# Designing a minibinder for a Fido domain protein

The target is a Fido domain-containing protein from Armatimonadota.

Target sequence: MSAMMHYLTVQDVLWVNLTVTKRVNHFNEARLEEATFYQCAYGDSTGLVPQAGRFMSGFLRMHPIASGNEATAFVSGIAFLRMNGKNIKLSDSDAAQWLAEISAKRKTGRESIEAIVEDFDAGHEPDLRAIVGGVLADFPQTIEHLVSEADSQSVGA

Starting binder: SRRRRRRRIRRLRRQLRAIIPLLEDLRREEAAFAAAGGGDSEESKENRIFIGLLEEAIPELEEEIKEAQ

The predicted pose of the binder on its target:
């Protein structure tokens, strides 16, 4: 009976992308669906932290949206954790490098989250919009950096 | 080429299929803000900005589809 885990929909992930980039970005629908489904239990990725780790690693690998993939994966992954009663003990000043280790495949998302996971009081009926707002408030410079760096790479492509 | 054009049209249509429900969700959320008296909140103001961005994007996508046909 684990029917109580809260998952982000594709629309939720698109809303996160809109929120972090402040624009409507093109995306590959099949890749976005697959990246979003990495939240789901699969094989050894069963349980909240393994699932969140698979989501972050997988989303970064799939790169489904034209812009803001790193910021979207980061915010969505933390929001998924917080919706389900966990958080990561990570400062705004450390977060960009923390995510860069996952992007570079030097660490898995699971390992990275396991190392710093902590309990989070999501409340009785967690609200995704409020949870994402909290993530934005906790990581404002990281999100700005991730969006800005991705745009620089886009221009060079 | 015809194959490139068809792939582009399918991609654009799939984007519309995903963002139209998002716009509908945000409109429902905005109506809830108004009903609760929260229409002046920063959340409601940002929500209206996002609604505007989506309302601009949808006809642009529709026009791109027409031009590609």
């Amino acid at each position: 009976m684990s029917a109580m885990m809260h998952y982000l929909t594709v629309q939720d992930v698109l809303w996160v992308n809109l929120t972090v980039t402040k624009r409507v970005n093109h995306f590959n629908e099949a890749r976005l669906e697959e990246a979003t489904f990495y939240q789901c239990a699969y094989g050894d990725s069963t349980g909240l932290v393994p699932q969140a780790g698979r989501f972050m690693s997988g989303f970064l690998r799939m790169h489904p949206i034209a812009s803001g993939n790193e910021a979207t994966a980061f915010v969505s992954g933390i929001a998924f954790l917080r919706m389900n009663g966990k958080n990561i003990k990570l400062s705004d000043s450390d977060a960009a490098q923390w995510l860069a280790e996952i992007s570079a495949k030097r660490k898995t998302g699971r390992e990275s989250i396991e190392a710093i996971v902590e309990d989070f009081d999501a409340g009785h009926e967690p609200d995704l919009r409020a949870i994402v707002g909290g993530v934005l408030a906790d990581f404002p410079q990281t999100i700005e950096h991730l969006v800005s760096e991705a745009d620089s790479q886009s221009v060079g492509a | 080429s015809r194959r490139r054009r068809r792939r582009r049209i399918r991609r654009l249509r799939r984007q519309l299929r995903a963002i139209i429900p998002l716009l509908e969700d945000l409109r429902r959320e905005e109506a809830a803000f108004a009903a609760a008296g929260g229409g002046d909140s920063e959340e409601s103001k940002e929500n209206r900005i996002f609604i505007g961005l989506l309302e601009e994007a949808i006809p642009e996508l529709e026009e791109e589809i027409k031009e590609a046909q």

Every structure and binding outcome here is a computational prediction, and none comes from an experiment.

## Around the target's Leu18 and Val24

What do Leu26→Asp and Leu54→Ala do to the starting binder? Leu26, in helix 1, grazes the target's Trp15, Leu18 and Arg129, while Leu54, in helix 2, rests on its Leu18 and Val24. By the model, the variant is far less likely to bind. It has no reliable pose, perhaps because both changes strip away nonpolar surface.

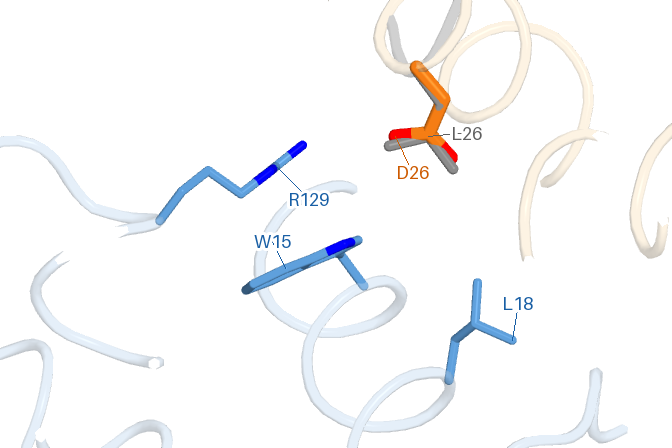
Leu26→Asp, overlaid on the earlier pose near Trp15, Leu18 and Arg129, with the old side chain gray, the new one orange and target residues blue. Each close-up shows one of several predicted models, with close polar atoms joined by dashes; the description keeps to bonds found in a majority of the models.

How do Arg17→Gln, Glu29→Asp and Leu54→Lys fare? Besides replacing Leu54, this round alters two salt bridges: binder Arg17 with target Glu29, and binder Glu29 with target Arg129. Predicted binding becomes far less likely. No convincing pose emerges; weakened charge pairs and a lysine against nonpolar residues could each contribute.

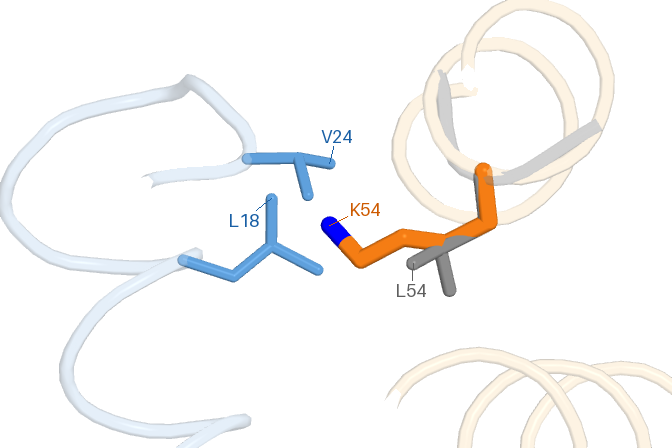
Leu54→Lys, overlaid on the earlier pose beside target Leu18 and Val24.

What about Glu29→Asn with Leu54→Phe, at the binder's contacts with target Arg129, Leu18 and Val24? The model again finds binding much less likely and cannot place the binder with confidence. Asparagine cannot form the salt bridge, and phenylalanine, though nonpolar, may be the wrong shape.

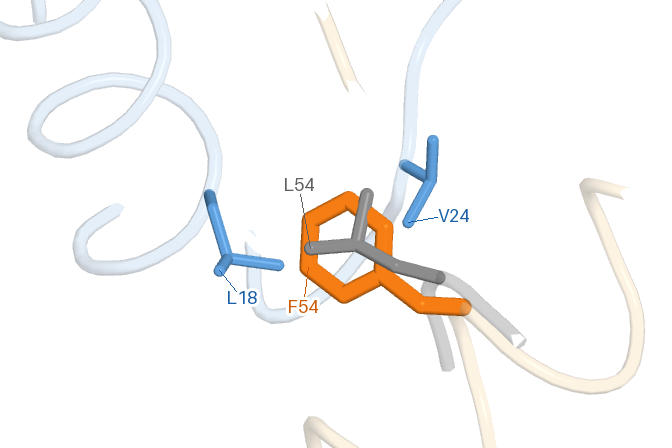
Leu54→Phe beside target Leu18 and Val24.

## Along the target's His26 to Glu29

Can the binder take Gln15→Tyr, Leu22→Gln and Leu61→Glu? Gln15 hydrogen-bonds to the target's His26 and the backbone of its Phe27, Leu22 lies against its Leu14 and Trp15, and Leu61 brushes its His26. The modelled chance of binding falls sharply. The pose is unresolved, possibly because tyrosine cannot reproduce those hydrogen bonds and glutamine suits the nonpolar patch poorly.

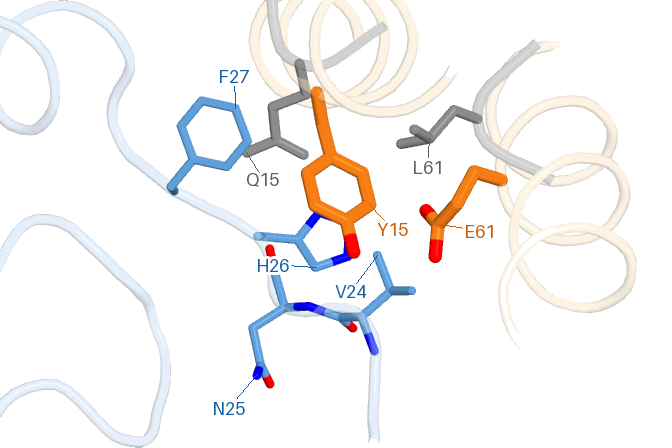
Gln15→Tyr and Leu61→Glu near target Val24, Asn25, His26 and Phe27.

What follows from Arg14→His, Leu53→Glu and Leu61→His? Arg14 forms a salt bridge with target Glu29, Leu53 skims target Leu18 and Lys22 to Val24, and Leu61 sits at the edge of target His26. This design is far less likely to bind, by the model. With no dependable pose, the cause is uncertain, though histidine lacks arginine's reach and glutamate brings charge near nonpolar residues.

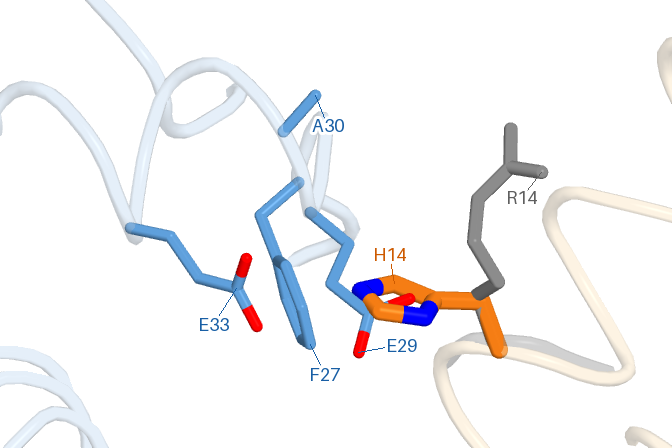
Arg14→His, overlaid on the earlier pose near target Phe27, Glu29, Ala30 and Glu33.

## Around binder position 50

How does the binder respond to Gln15→Leu, Glu29→Val and Phe50→Trp? The first two residues make polar contacts with the target's His26, Phe27 and Arg129, and Phe50 covers its Leu18 and Thr19. The model rates binding less likely. The binder docks differently: Leu15 meets target Trp15 and Thr19, Val29 has no lasting partner, and Trp50 lies against target Leu14, Leu18, Val24 and Phe27, hydrogen-bonding to the backbone of Asn25. Lost polar anchors and a larger ring may together drive the shift.

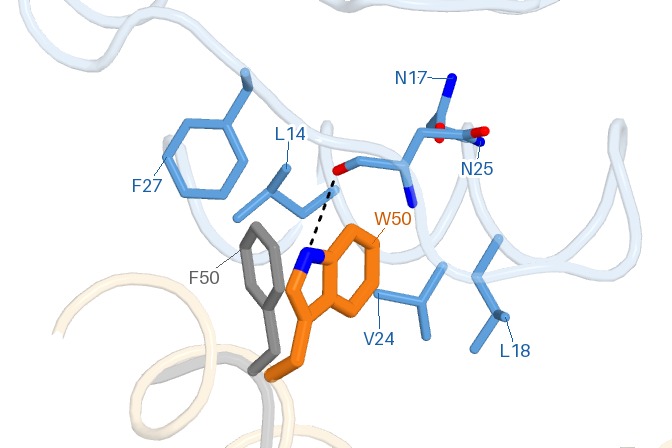
Phe50→Trp, with the old binder overlaid on the new pose, near target Leu14, Leu18, Val24, Asn25 and Phe27.

Where do Ala18→Asn, Phe50→Met and Leu54→Tyr lead? Ala18 touches the target's Phe27 and makes a backbone hydrogen bond with its Gln11, while Phe50 and Leu54 share its Leu18. Binding is predicted to be far less likely. No pose is trustworthy, and polar groups at the nonpolar contacts of positions 18 and 54 are one possible cause.

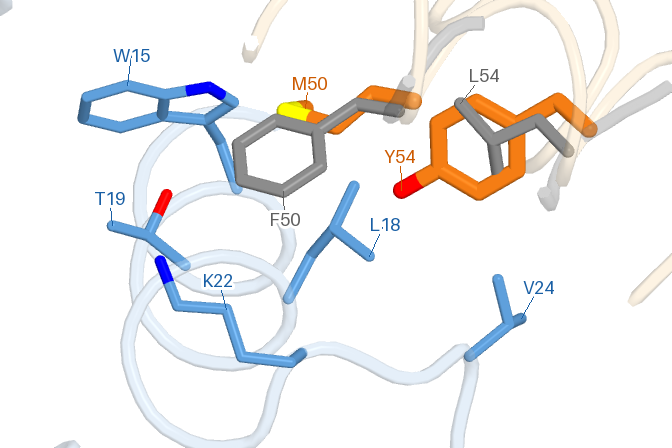
Phe50→Met and Leu54→Tyr, overlaid on the earlier pose near target Trp15, Leu18, Thr19, Lys22 and Val24.

What happens with Pro21→Gln and Phe50→His? Pro21 sits against the target's Gln11, and Phe50 against its Leu18 and Thr19. By the model, this variant is far more likely to bind, and it becomes the best design so far, carrying both changes forward.

Both new residues keep the old partners. Binder Leu26 now presses on target Trp15, and Glu64 hydrogen-bonds to target His26. Binder Arg14 and Glu46 lose their salt bridges to target Glu29 and Lys22, and Gln15 its hydrogen bond to target His26. Removing a proline may steady helix 1, and histidine offers a smaller, more polar ring, but their effects cannot be separated.

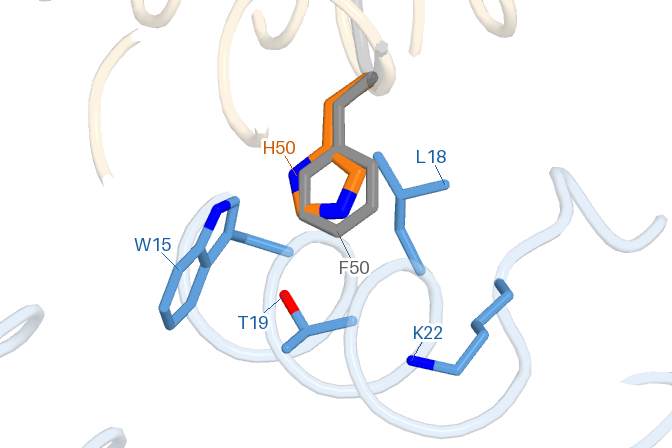
Phe50→His near target Trp15, Leu18, Thr19 and Lys22.

## The middle of helix 1

How do Arg14→Asn and Leu22→Glu affect this new design? Arg14 leans on the target's Glu29, and Leu22 on its Leu14 and Trp15. The model makes binding much less likely than for the best design so far. The pose shifts, and neither new residue holds a contact. A charge probably fits poorly where leucine met nonpolar side chains.

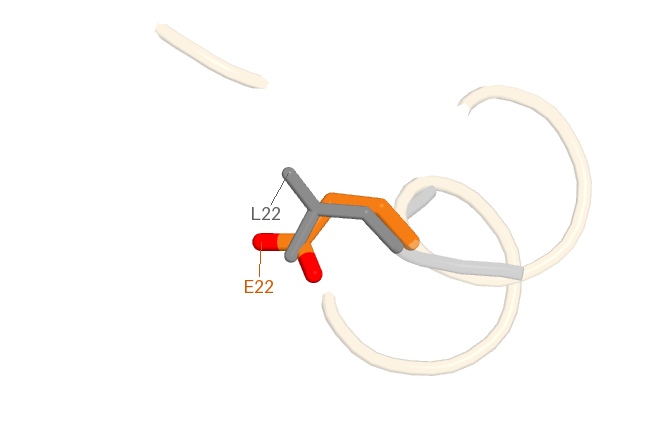
Leu22→Glu, with the old binder overlaid on the new pose and no target residue close enough to draw.

And Ile19→Met with Leu22→Gln, where the binder meets the target's Phe27, Leu14 and Trp15? The pair lowers the predicted likelihood of binding. In a different pose, Met19 touches target Lys22, while Gln22 lies on target Val24 and hydrogen-bonds to its backbone. Both leave their original partners, suggesting that these nonpolar contacts help position the helix.

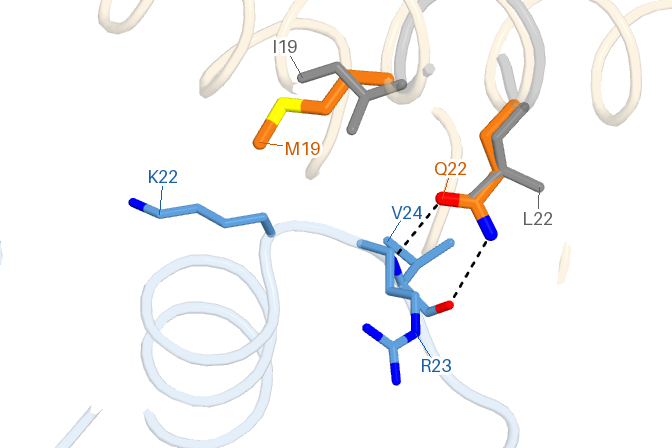
Leu22→Gln and Ile19→Met, with the old binder overlaid on the new pose, near target Lys22, Arg23 and Val24.

What comes of Leu12→Arg, Ala18→Val and Ala57→Leu? Leu12 only grazes the target's His26, Ala18 touches its Phe27, and Ala57 its Val24. The result is far less likely to bind, by the model. Val18 and Leu57 keep those partners, Arg12 has none, and the Arg14 and Glu46 salt bridges return. However, binder Gln15, Leu26 and Leu54 stop packing against target His26, Trp15 and Leu18, respectively. Added bulk at position 57, or valine's branching near the backbone, may wedge the surfaces apart.

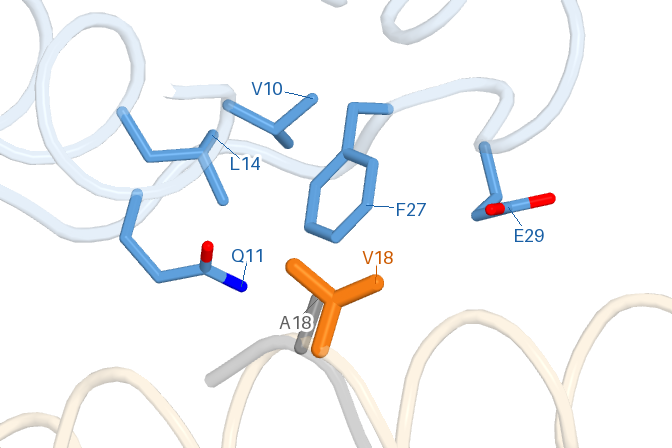
Ala18→Val near target Val10, Gln11, Leu14, Phe27 and Glu29.

What is the effect of Arg11→Ser, Ile19→Val and Glu64→Met? Arg11 brushes the target's Asn28, Ile19 rests on its Phe27, and Glu64 hydrogen-bonds to its His26. Modelled binding becomes less likely. Ser11 just reaches target Phe27, Val19 only skims target Val24, and Met64 touches His26 without the hydrogen bond. These losses may outweigh the restored Arg14 salt bridge and Gln15 hydrogen bond to His26.

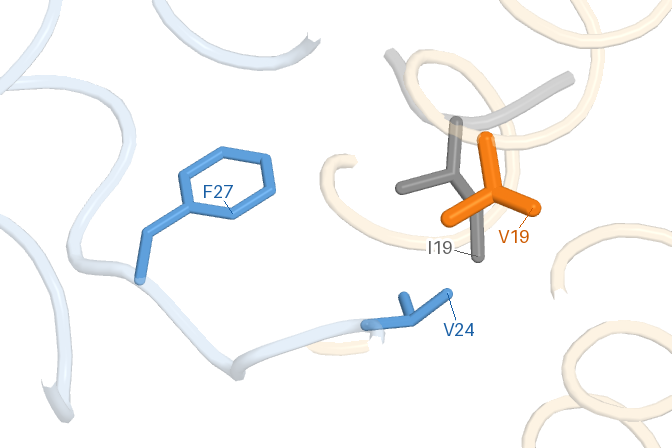
Ile19→Val near target Val24 and Phe27.

## Contacts with the target's Arg129, Leu18 and Gln11

How do Glu29→Pro and Leu53→Asp turn out? Binder Glu29 pairs with target Arg129, and Leu53 now sits against target Leu18. The model judges this variant far less likely to bind. Pro29 loses the contact and may distort its helix, while Asp53 hardly reaches the target. His50 trades its packing on target Thr19 for a hydrogen bond, apparently too little to compensate.

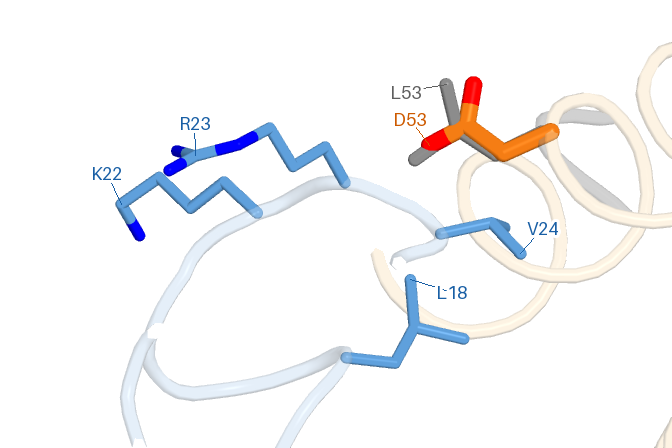
Leu53→Asp near target Leu18, Lys22, Arg23 and Val24.

What do Gln15→Glu, Ala18→Leu and Asp25→Asn bring? Gln15 contacts the target's His26 and Phe27, Ala18 its Phe27, and Asp25 just reaches its Gln11. This design is more likely to bind, by the model, and takes over as the best design so far with all three changes.

Glu15 keeps the hydrogen bond to the Phe27 backbone and adds one to His26. Binder Leu18 spans target Phe27 and Glu29. Asn25 hydrogen-bonds to target Gln11, which also makes backbone hydrogen bonds with binder Leu18 and Leu22. The Arg14 salt bridge returns, though Leu22 leaves target Trp15. Fuller packing and added hydrogen bonds plausibly explain the gain, but no change is tested alone.

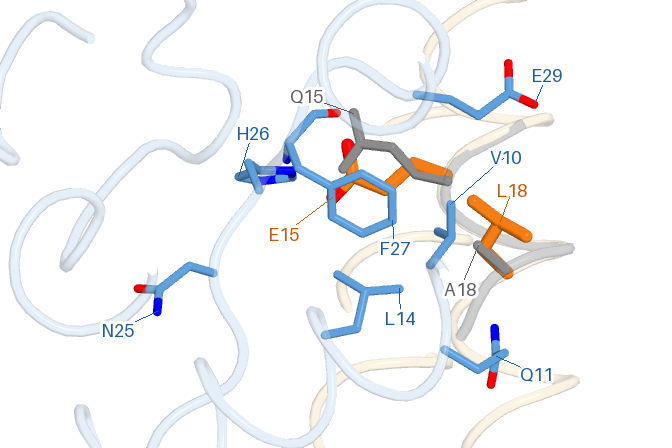
Ala18→Leu and Gln15→Glu near target Gln11, Leu14, His26, Phe27 and Glu29.

## The rim and beyond

Do Ala34→Gln and Arg48→Ala matter, when neither old residue steadily touches the target? The predicted likelihood of binding stays about the same, and the changes are not kept. The replacements make no lasting contact either, which probably explains the result.

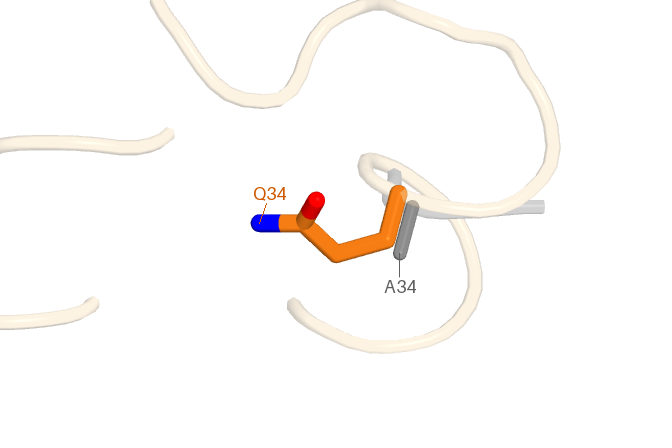
Ala34→Gln, with no target residue close enough to draw.

What if Ala34→Gln comes with Arg11→Ala, replacing a side chain that brushes target Asn28? By the model, binding is about as likely as before, so the best design so far stands. Neither new residue holds a contact. Binder Arg14 loses its salt bridge and Glu15 its hydrogen bond to the target's Phe27 backbone, suggesting that neither bond is essential.

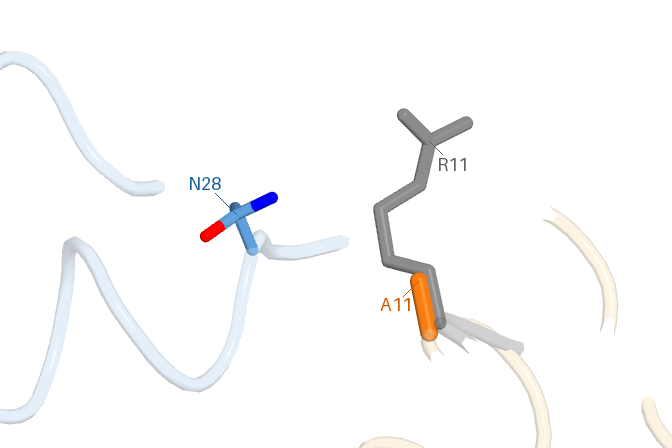
Arg11→Ala near target Asn28.

## What this target wants

The best design overall carries Gln15→Glu, Ala18→Leu, Pro21→Gln, Asp25→Asn and Phe50→His. The model finds it far more likely to bind than the starting binder and is confident of its interface.

Final binder: SRRRRRRRIRRLRRELRLIIQLLENLRREEAAFAAAGGGDSEESKENRIHIGLLEEAIPELEEEIKEAQ

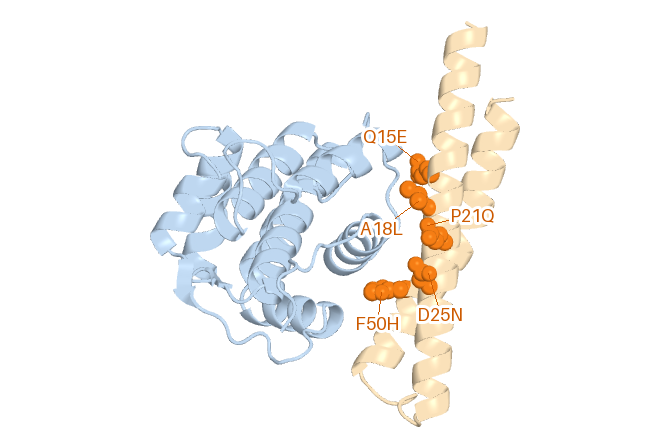
The final complex, with the target pale blue, the binder pale orange and side chains that differ from the start as orange spheres.

Because every round combines changes, advice on single positions is an inference. The predictions favor a nonpolar center. On helix 1, binder Leu18 and Ile19 cover target Phe27, Leu22 meets target Leu14, and Leu26 meets target Trp15. On helix 2, Leu53, Leu54 and a small Ala57 cover target Leu18 and Val24, with the His50 ring against target Leu18 and Thr19.

Around that center, they favor polar partners: binder Glu15 and Glu64 for target His26, Gln21 and Asn25 for target Gln11, and Glu29 for target Arg129. Binder Arg14 pairs with target Glu29, although that salt bridge comes and goes without tracking the outcome. Binder positions 11, 34 and 48 appear tolerant.

The predictions argue against polar or charged residues at binder positions 22, 26 and 53, extra bulk at 57, and proline within helix 1. They also favor leaving binder Ile19, Glu29 and Leu54 alone, since every variant that replaces one of them is less likely to bind, by the model.